# Designing a minibinder against a Pontibacter DUF5011 protein

A tryptophan sits in a loop of the target, a DUF5011 domain-containing protein from Pontibacter, with a proline, an arginine and other aromatic rings nearby. A 79-residue minibinder meets this site with its helices and loops.

Target sequence: MNLKYKTLITALLSAAALVLFSCEKDDDTGSVSFVTAYPEFEMAGDRYVSVVQGETFTDPGVVAREGGEEIEVTVSGEVDTSTPGVYDITYSAVNSDNFSGSTTRTVAVLAAPEQAGVDISGAYVRSGVTANVTKLAPGFYLMSNVWGPNLIPGYLVTANGTDITIAEAALSGFGPVSGSGTLDDGTLVLLVTLSNYGIVDSRREWEAQ

Starting binder sequence: MKVKIEKVKYIEDGEEKEKYILIIEKEDGVVRIEFPGSFEDFEGEIDLDPDDEKYKKLKKNLEDDEDDAIVYAFSIIKK

Structure prediction before any mutation:
Amino acid sequence: MNLKYKTLITALLSAAALVLFSCEKDDDTGSVSFVTAYPEFEMAGDRYVSVVQGETFTDPGVVAREGGEEIEVTVSGEVDTSTPGVYDITYSAVNSDNFSGSTTRTVAVLAAPEQAGVDISGAYVRSGVTANVTKLAPGFYLMSNVWGPNLIPGYLVTANGTDITIAEAALSGFGPVSGSGTLDDGTLVLLVTLSNYGIVDSRREWEAQ
Amino acid sequence: MKVKIEKVKYIEDGEEKEKYILIIEKEDGVVRIEFPGSFEDFEGEIDLDPDDEKYKKLKKNLEDDEDDAIVYAFSIIKK
């Protein structure tokens, strides 16, 4: 993808012209009022899910509605359960007025099952910056900032709570983030790769609070 | 302080390659940091007043962590 100028070619907004005439002797032109029921999604199952490599993942799916009426859902994205990583499934729908909506399920494929009692969630500090690690599913976490001076979120995956994978994902305008790490006695050391910058295994040390 | 990001094309082993250069022009010299980014044709510059918090943060990053300086400079030039 090119970084010159972001040219967004967006789905157009359809407007219907409604001409209303008064019964009085005057010729009135009606105004167009455009009210639409955007697609709403009811997600079966959890938004964030983890499975172990080699297990079967069955997408629970979503139901999309326009004003209470079920409408067709287009599903994109695939989960490769043979390859550890983080995958998105996107559900999209277009209403009768050609307005679109979408929602996303995020699935982590773990290399190994989470061990009992493992939870690396909490606050971590590096050079006065606080990042939060939030558990999304077994073995699957969001870290609000893996970097430091710039806020760059990343996904952390761990089965044992000490060997950390930064699962490749692009959660910000900084592009793909990946890498590895260790958590030992409250010290989280991340080796962060920012591939758009050609930065590989840049060391980021964080202390649990 | 003037901070620039420039894209340079060059030939290595018969292949056309690209790299970025972060250039920091100070009163007492020029700092050049090359990085092999893959951003599409991004170039830009910004002048930083010594009283600007961006100046102070970039200066600290340059002293502490070259990778921090690259990422931070990019983010402030881009907006």

All structures and binding outcomes here are computed, not measured in a laboratory. Each variant is built from and compared with the working design, the best binder so far.

## D67->Q and F74->E

Do D67->Q and F74->E make a better binder? No, the prediction is a far worse one. In the binder's second helix, D67 lies against target W147 and I199 and hydrogen-bonds to S202, while F74 rests on target Y197. The variant cannot be placed reliably. Putting a charge against Y197 may be costly, though either substitution could be responsible.

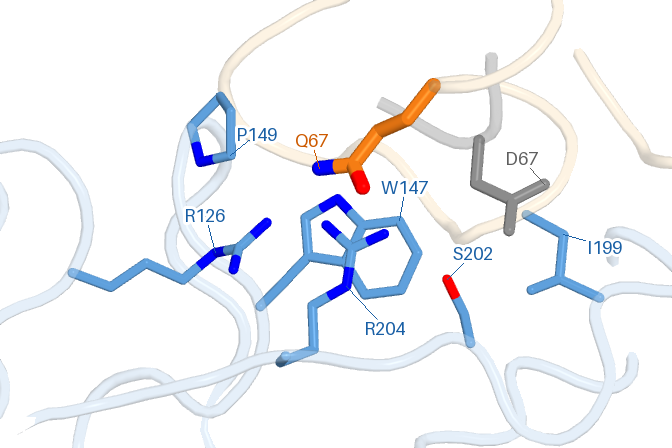
D67->Q is laid onto the earlier pose near target W147, I199 and S202, with the old side chain gray, the new one orange and target residues blue. These views use one predicted model apiece and draw its polar contacts as dashes; only those that persist from model to model count as bonds in the text.

## E40->Y and D65->L

What is the expected effect of E40->Y and D65->L? They should greatly diminish binding. Of these binder loop residues, E40 has no lasting target contact, while D65 forms a salt bridge with target R204. Leucine cannot pair with that charge, which may explain why no dependable binding arrangement emerges.

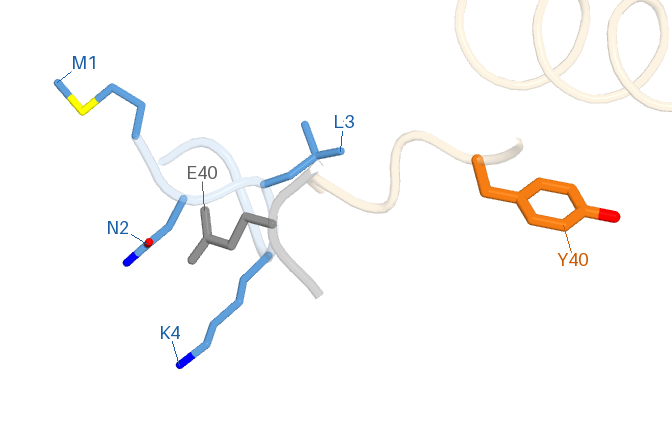
E40->Y is laid onto the earlier pose beside target M1, N2, L3 and K4.

## E40->W and Y72->T

Are E40->W and Y72->T likely to strengthen binding? No, they are predicted to be neutral. The new loop tryptophan reaches target N196, and binder T72, in the second helix, hydrogen-bonds to target N150, which tyrosine only grazes. Binder F39 gains a backbone hydrogen bond with N196 but leaves target Y197, and binder S75 loses target N150 and F174. Gains and losses seem to cancel.

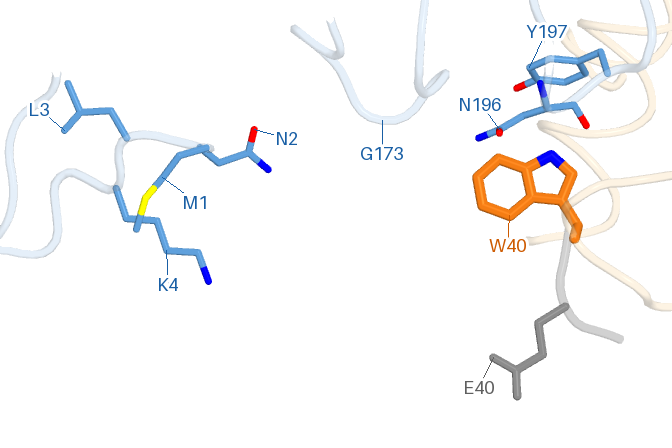
E40->W appears with target residues including N196 and Y197.

## F39->M and D68->L

Is predicted binding impaired by F39->M and D68->L? Yes, severely. Binder loop residue F39 leans on target N196 and Y197. In the second helix, D68 hydrogen-bonds to target W147, touches P149 and forms a salt bridge with R204. Leucine cannot supply those polar bonds, a plausible cause, but the variant's placement is uncertain and F39->M may contribute.

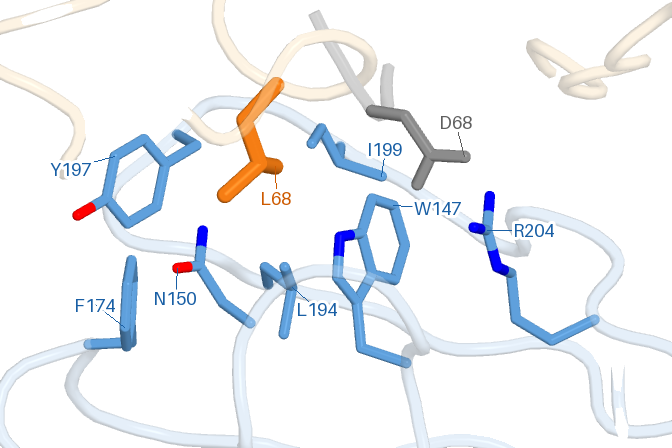
D68->L is shown with target residues including W147 and R204.

## D67->S and V71->L

Do D67->S and V71->L improve the binder? No, it is predicted to be much worse. Binder V71, in the second helix, nestles among target W147, N150, F174 and Y197. Leucine may fit this pocket poorly, and serine may fall short of D67's partner, target S202. Without a trustworthy pose, both remain inferences.

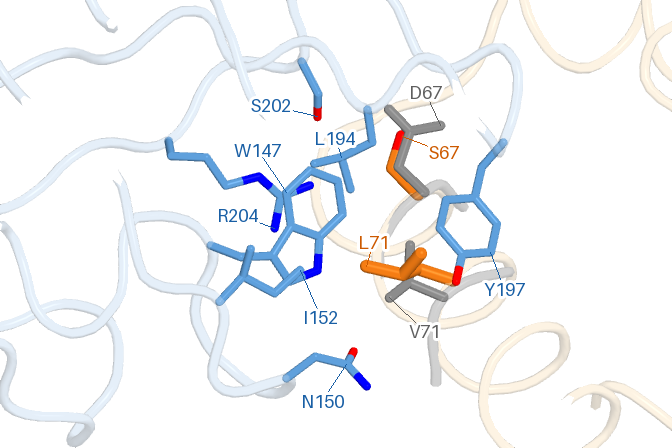
V71->L and D67->S appear with target W147, N150, Y197 and S202.

## P36->N

How is P36->N expected to affect binding? It should enhance it. The binder's loop proline simply rests against target G198, whereas asparagine makes a backbone-to-backbone hydrogen bond with it. Proline restricts the backbone and lacks an amide hydrogen, so replacing it may be what lets the chains pair. The working design now includes N36.

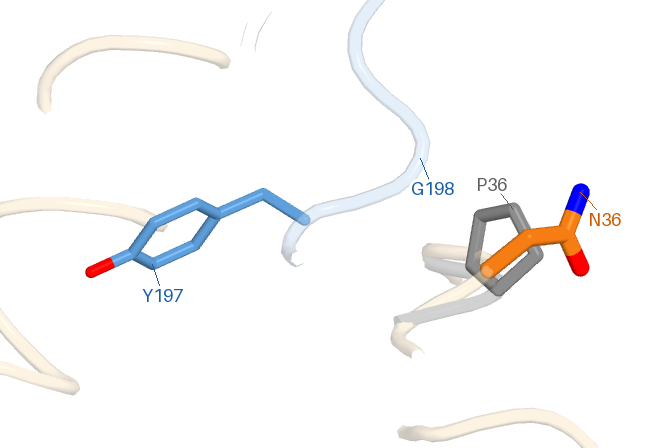
P36->N sits beside target Y197 and G198.

## D68->V and S75->T

Are D68->V and S75->T likely to tighten binding? No, they are expected to weaken it. Valine stays against target W147 and P149 but gives up the hydrogen bond to W147 and the salt bridge with R204. Farther along the helix, threonine loses serine's hydrogen bond to target N150 and contact with F174. Binder F35 also leaves target Y197. The missing polar bonds at either position could explain the decline.

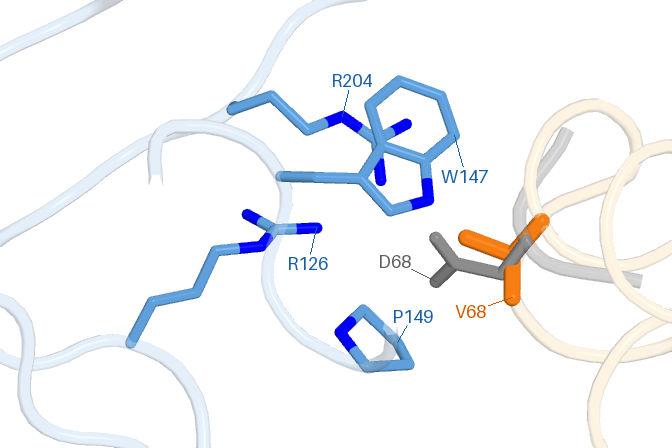
D68->V is shown with target R126, W147, P149 and R204.

## K54->N and F74->M

Do K54->N and F74->M impair modelled binding? Not at all; they enhance it. Binder position 54, in the first helix, has no steady target contact before or after. Methionine takes over phenylalanine's contact with target Y197, while binder F35 loses its own. A flexible side chain may settle better against that ring, but neither substitution is tested alone. Both join the working design.

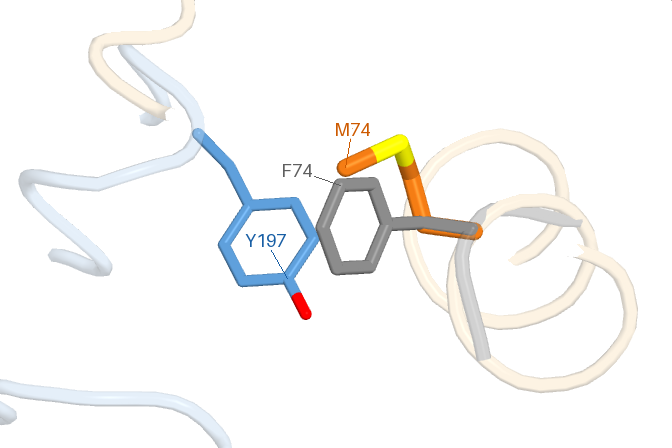
F74->M lies next to target Y197.

## D65->E and V71->E

Do D65->E and V71->E yield a better binder? No, a far worse one is predicted, with no reliable placement. The loop substitution keeps the charge that pairs with target R204 but lengthens its reach. The helix substitution puts a carboxylate where valine meets target W147, F174 and Y197. Burying that charge seems the likelier problem.

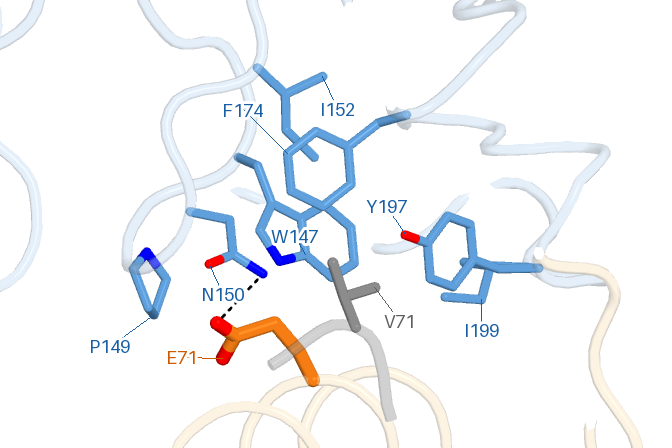
V71->E appears among target W147, N150, F174 and Y197.

## D68->E and V71->F

What should be expected from D68->E and V71->F? They are predicted to diminish binding sharply. Both enlarge second-helix residues that touch target W147. Glutamate may misalign aspartate's bonds to target W147 and R204, and phenylalanine may overfill valine's pocket, though the variant's position is too uncertain to tell.

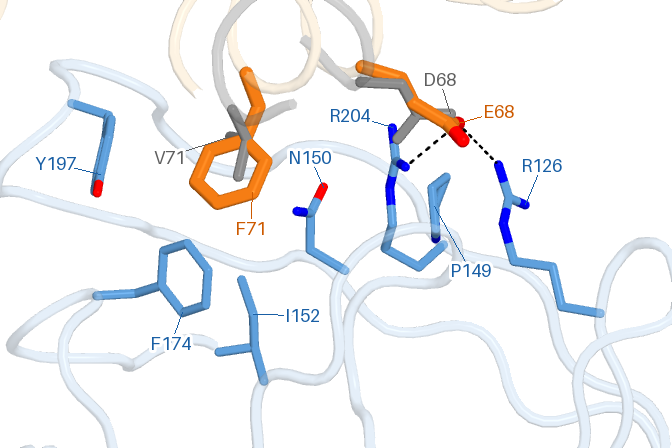
V71->F and D68->E are shown with target P149, F174, Y197 and R204.

## D68->Y

Is D68->Y likely to strengthen binding? No, it is predicted to weaken it greatly. Tyrosine lies against target W147, P149 and R204 and hydrogen-bonds to R126 and the W147 backbone. However, aspartate's salt bridge with R204 and its original hydrogen bond to W147 are gone. This lone substitution suggests that added contacts cannot replace a compact, well-placed negative charge.

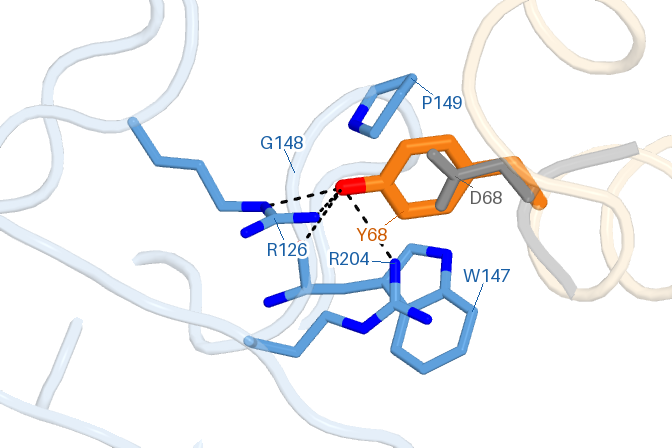
D68->Y sits among target R126, W147, G148, P149 and R204.

## N61->L

Is computed binding impaired by N61->L? No, it is preserved. Either side chain in the binder's first helix touches target P149. Elsewhere, binder K57 gains contact with P149, binder D65 a salt bridge with target R126, and binder Y72 a backbone hydrogen bond to target N150. These additions bring no clear benefit, and the working design keeps N61.

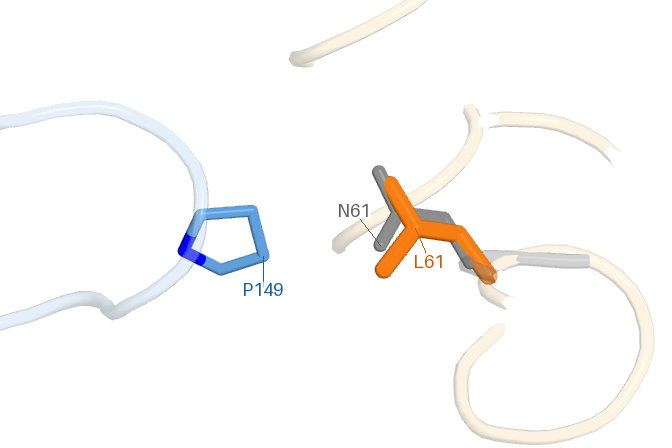
N61->L is shown beside target P149.

## E40->G and D47->E

Do E40->G and D47->E make a better binder? Yes, according to the prediction. Neither binder position, 40 in a loop or 47 in the fourth strand, holds a steady target contact before or after, so contacts do not explain the gain. Glycine might help the loop settle, but that is conjecture. Both substitutions enter the working design.

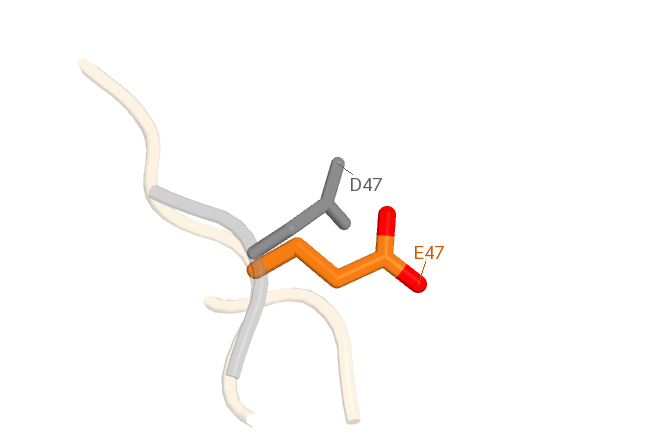
D47->E is shown with no target residue close enough to draw.

## D68->I

What effect is D68->I expected to have? It should diminish binding. Isoleucine touches target W147, P149 and R204, but forms neither aspartate's hydrogen bond nor its salt bridge. With nothing else substituted, this suggests that nonpolar contact alone is insufficient at this helix position.

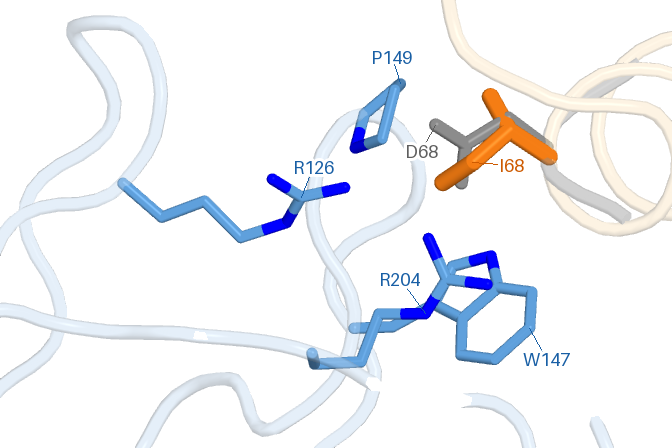
D68->I appears with target R126, W147, P149 and R204.

## G37->Y and V71->S

Are G37->Y and V71->S predicted to strengthen binding? No, they are expected to weaken it greatly, and no dependable pose is found. Binder G37 only brushes target N196, Y197 and G198, but its loop neighbours bond to the target backbone, so tyrosine could disturb them. Serine, small and polar, may also leave valine's pocket underfilled.

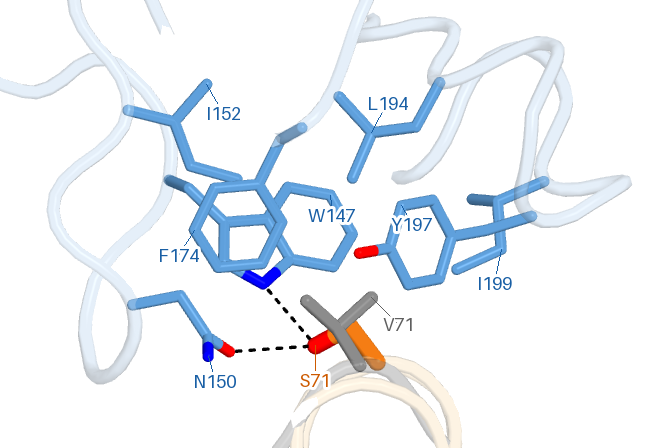
V71->S is shown among target W147, N150, F174 and Y197.

## I21->V and D49->P

Does predicted binding suffer from I21->V and D49->P? No, it stays about the same. Binder position 21, in the second strand, and position 49, in a loop, make no lasting target contact in either form, which may explain their tolerance. Neither substitution is kept.

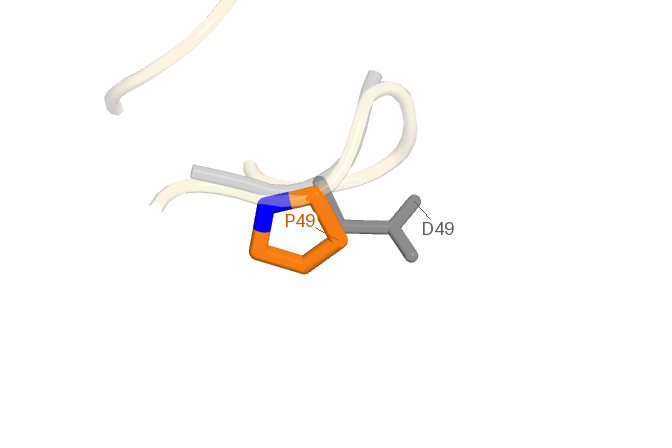
D49->P appears with no target residue near enough to draw.

## What this target wants from a binder

The best design carries P36->N, E40->G, D47->E, K54->N and F74->M, and is predicted to bind far better than the starting one.

Final binder sequence: MKVKIEKVKYIEDGEEKEKYILIIEKEDGVVRIEFNGSFGDFEGEIELDPDDENYKKLKKNLEDDEDDAIVYAMSIIKK

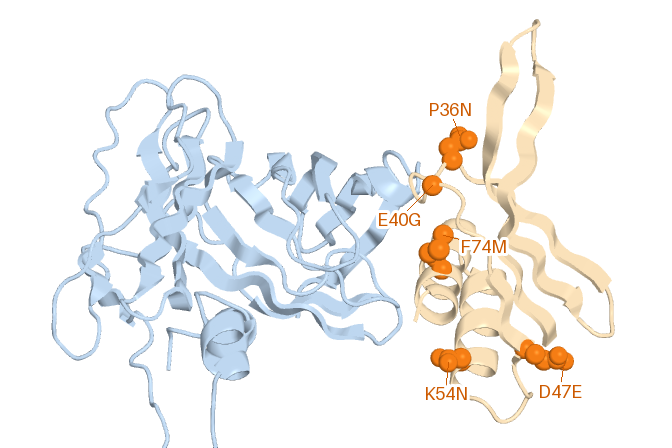
The final complex shows the target in pale blue and the binder in pale orange, with side chains that differ from the start as orange spheres.

The predictions favor aspartate at binder position 68, bonding to target W147 and R204; both isoleucine and tyrosine do worse there on their own. They also favor a small, branched, nonpolar valine at 71 in the aromatic pocket, with binder D65 facing target R204 and binder D67 facing target S202, although the evidence for these three comes only from paired substitutions.

Around that core, the favored design pairs the backbones of binder N36 and S38 with target G198 and N196, covers target Y197 with nonpolar F39 and M74, and offers the S75 hydroxyl to target N150. The predictions argue against proline at binder position 36 and replacing the aspartate at 68 and, more tentatively, against bulk or polarity at 71 and negative charge at 74. Extra contacts alone do not ensure better predicted binding.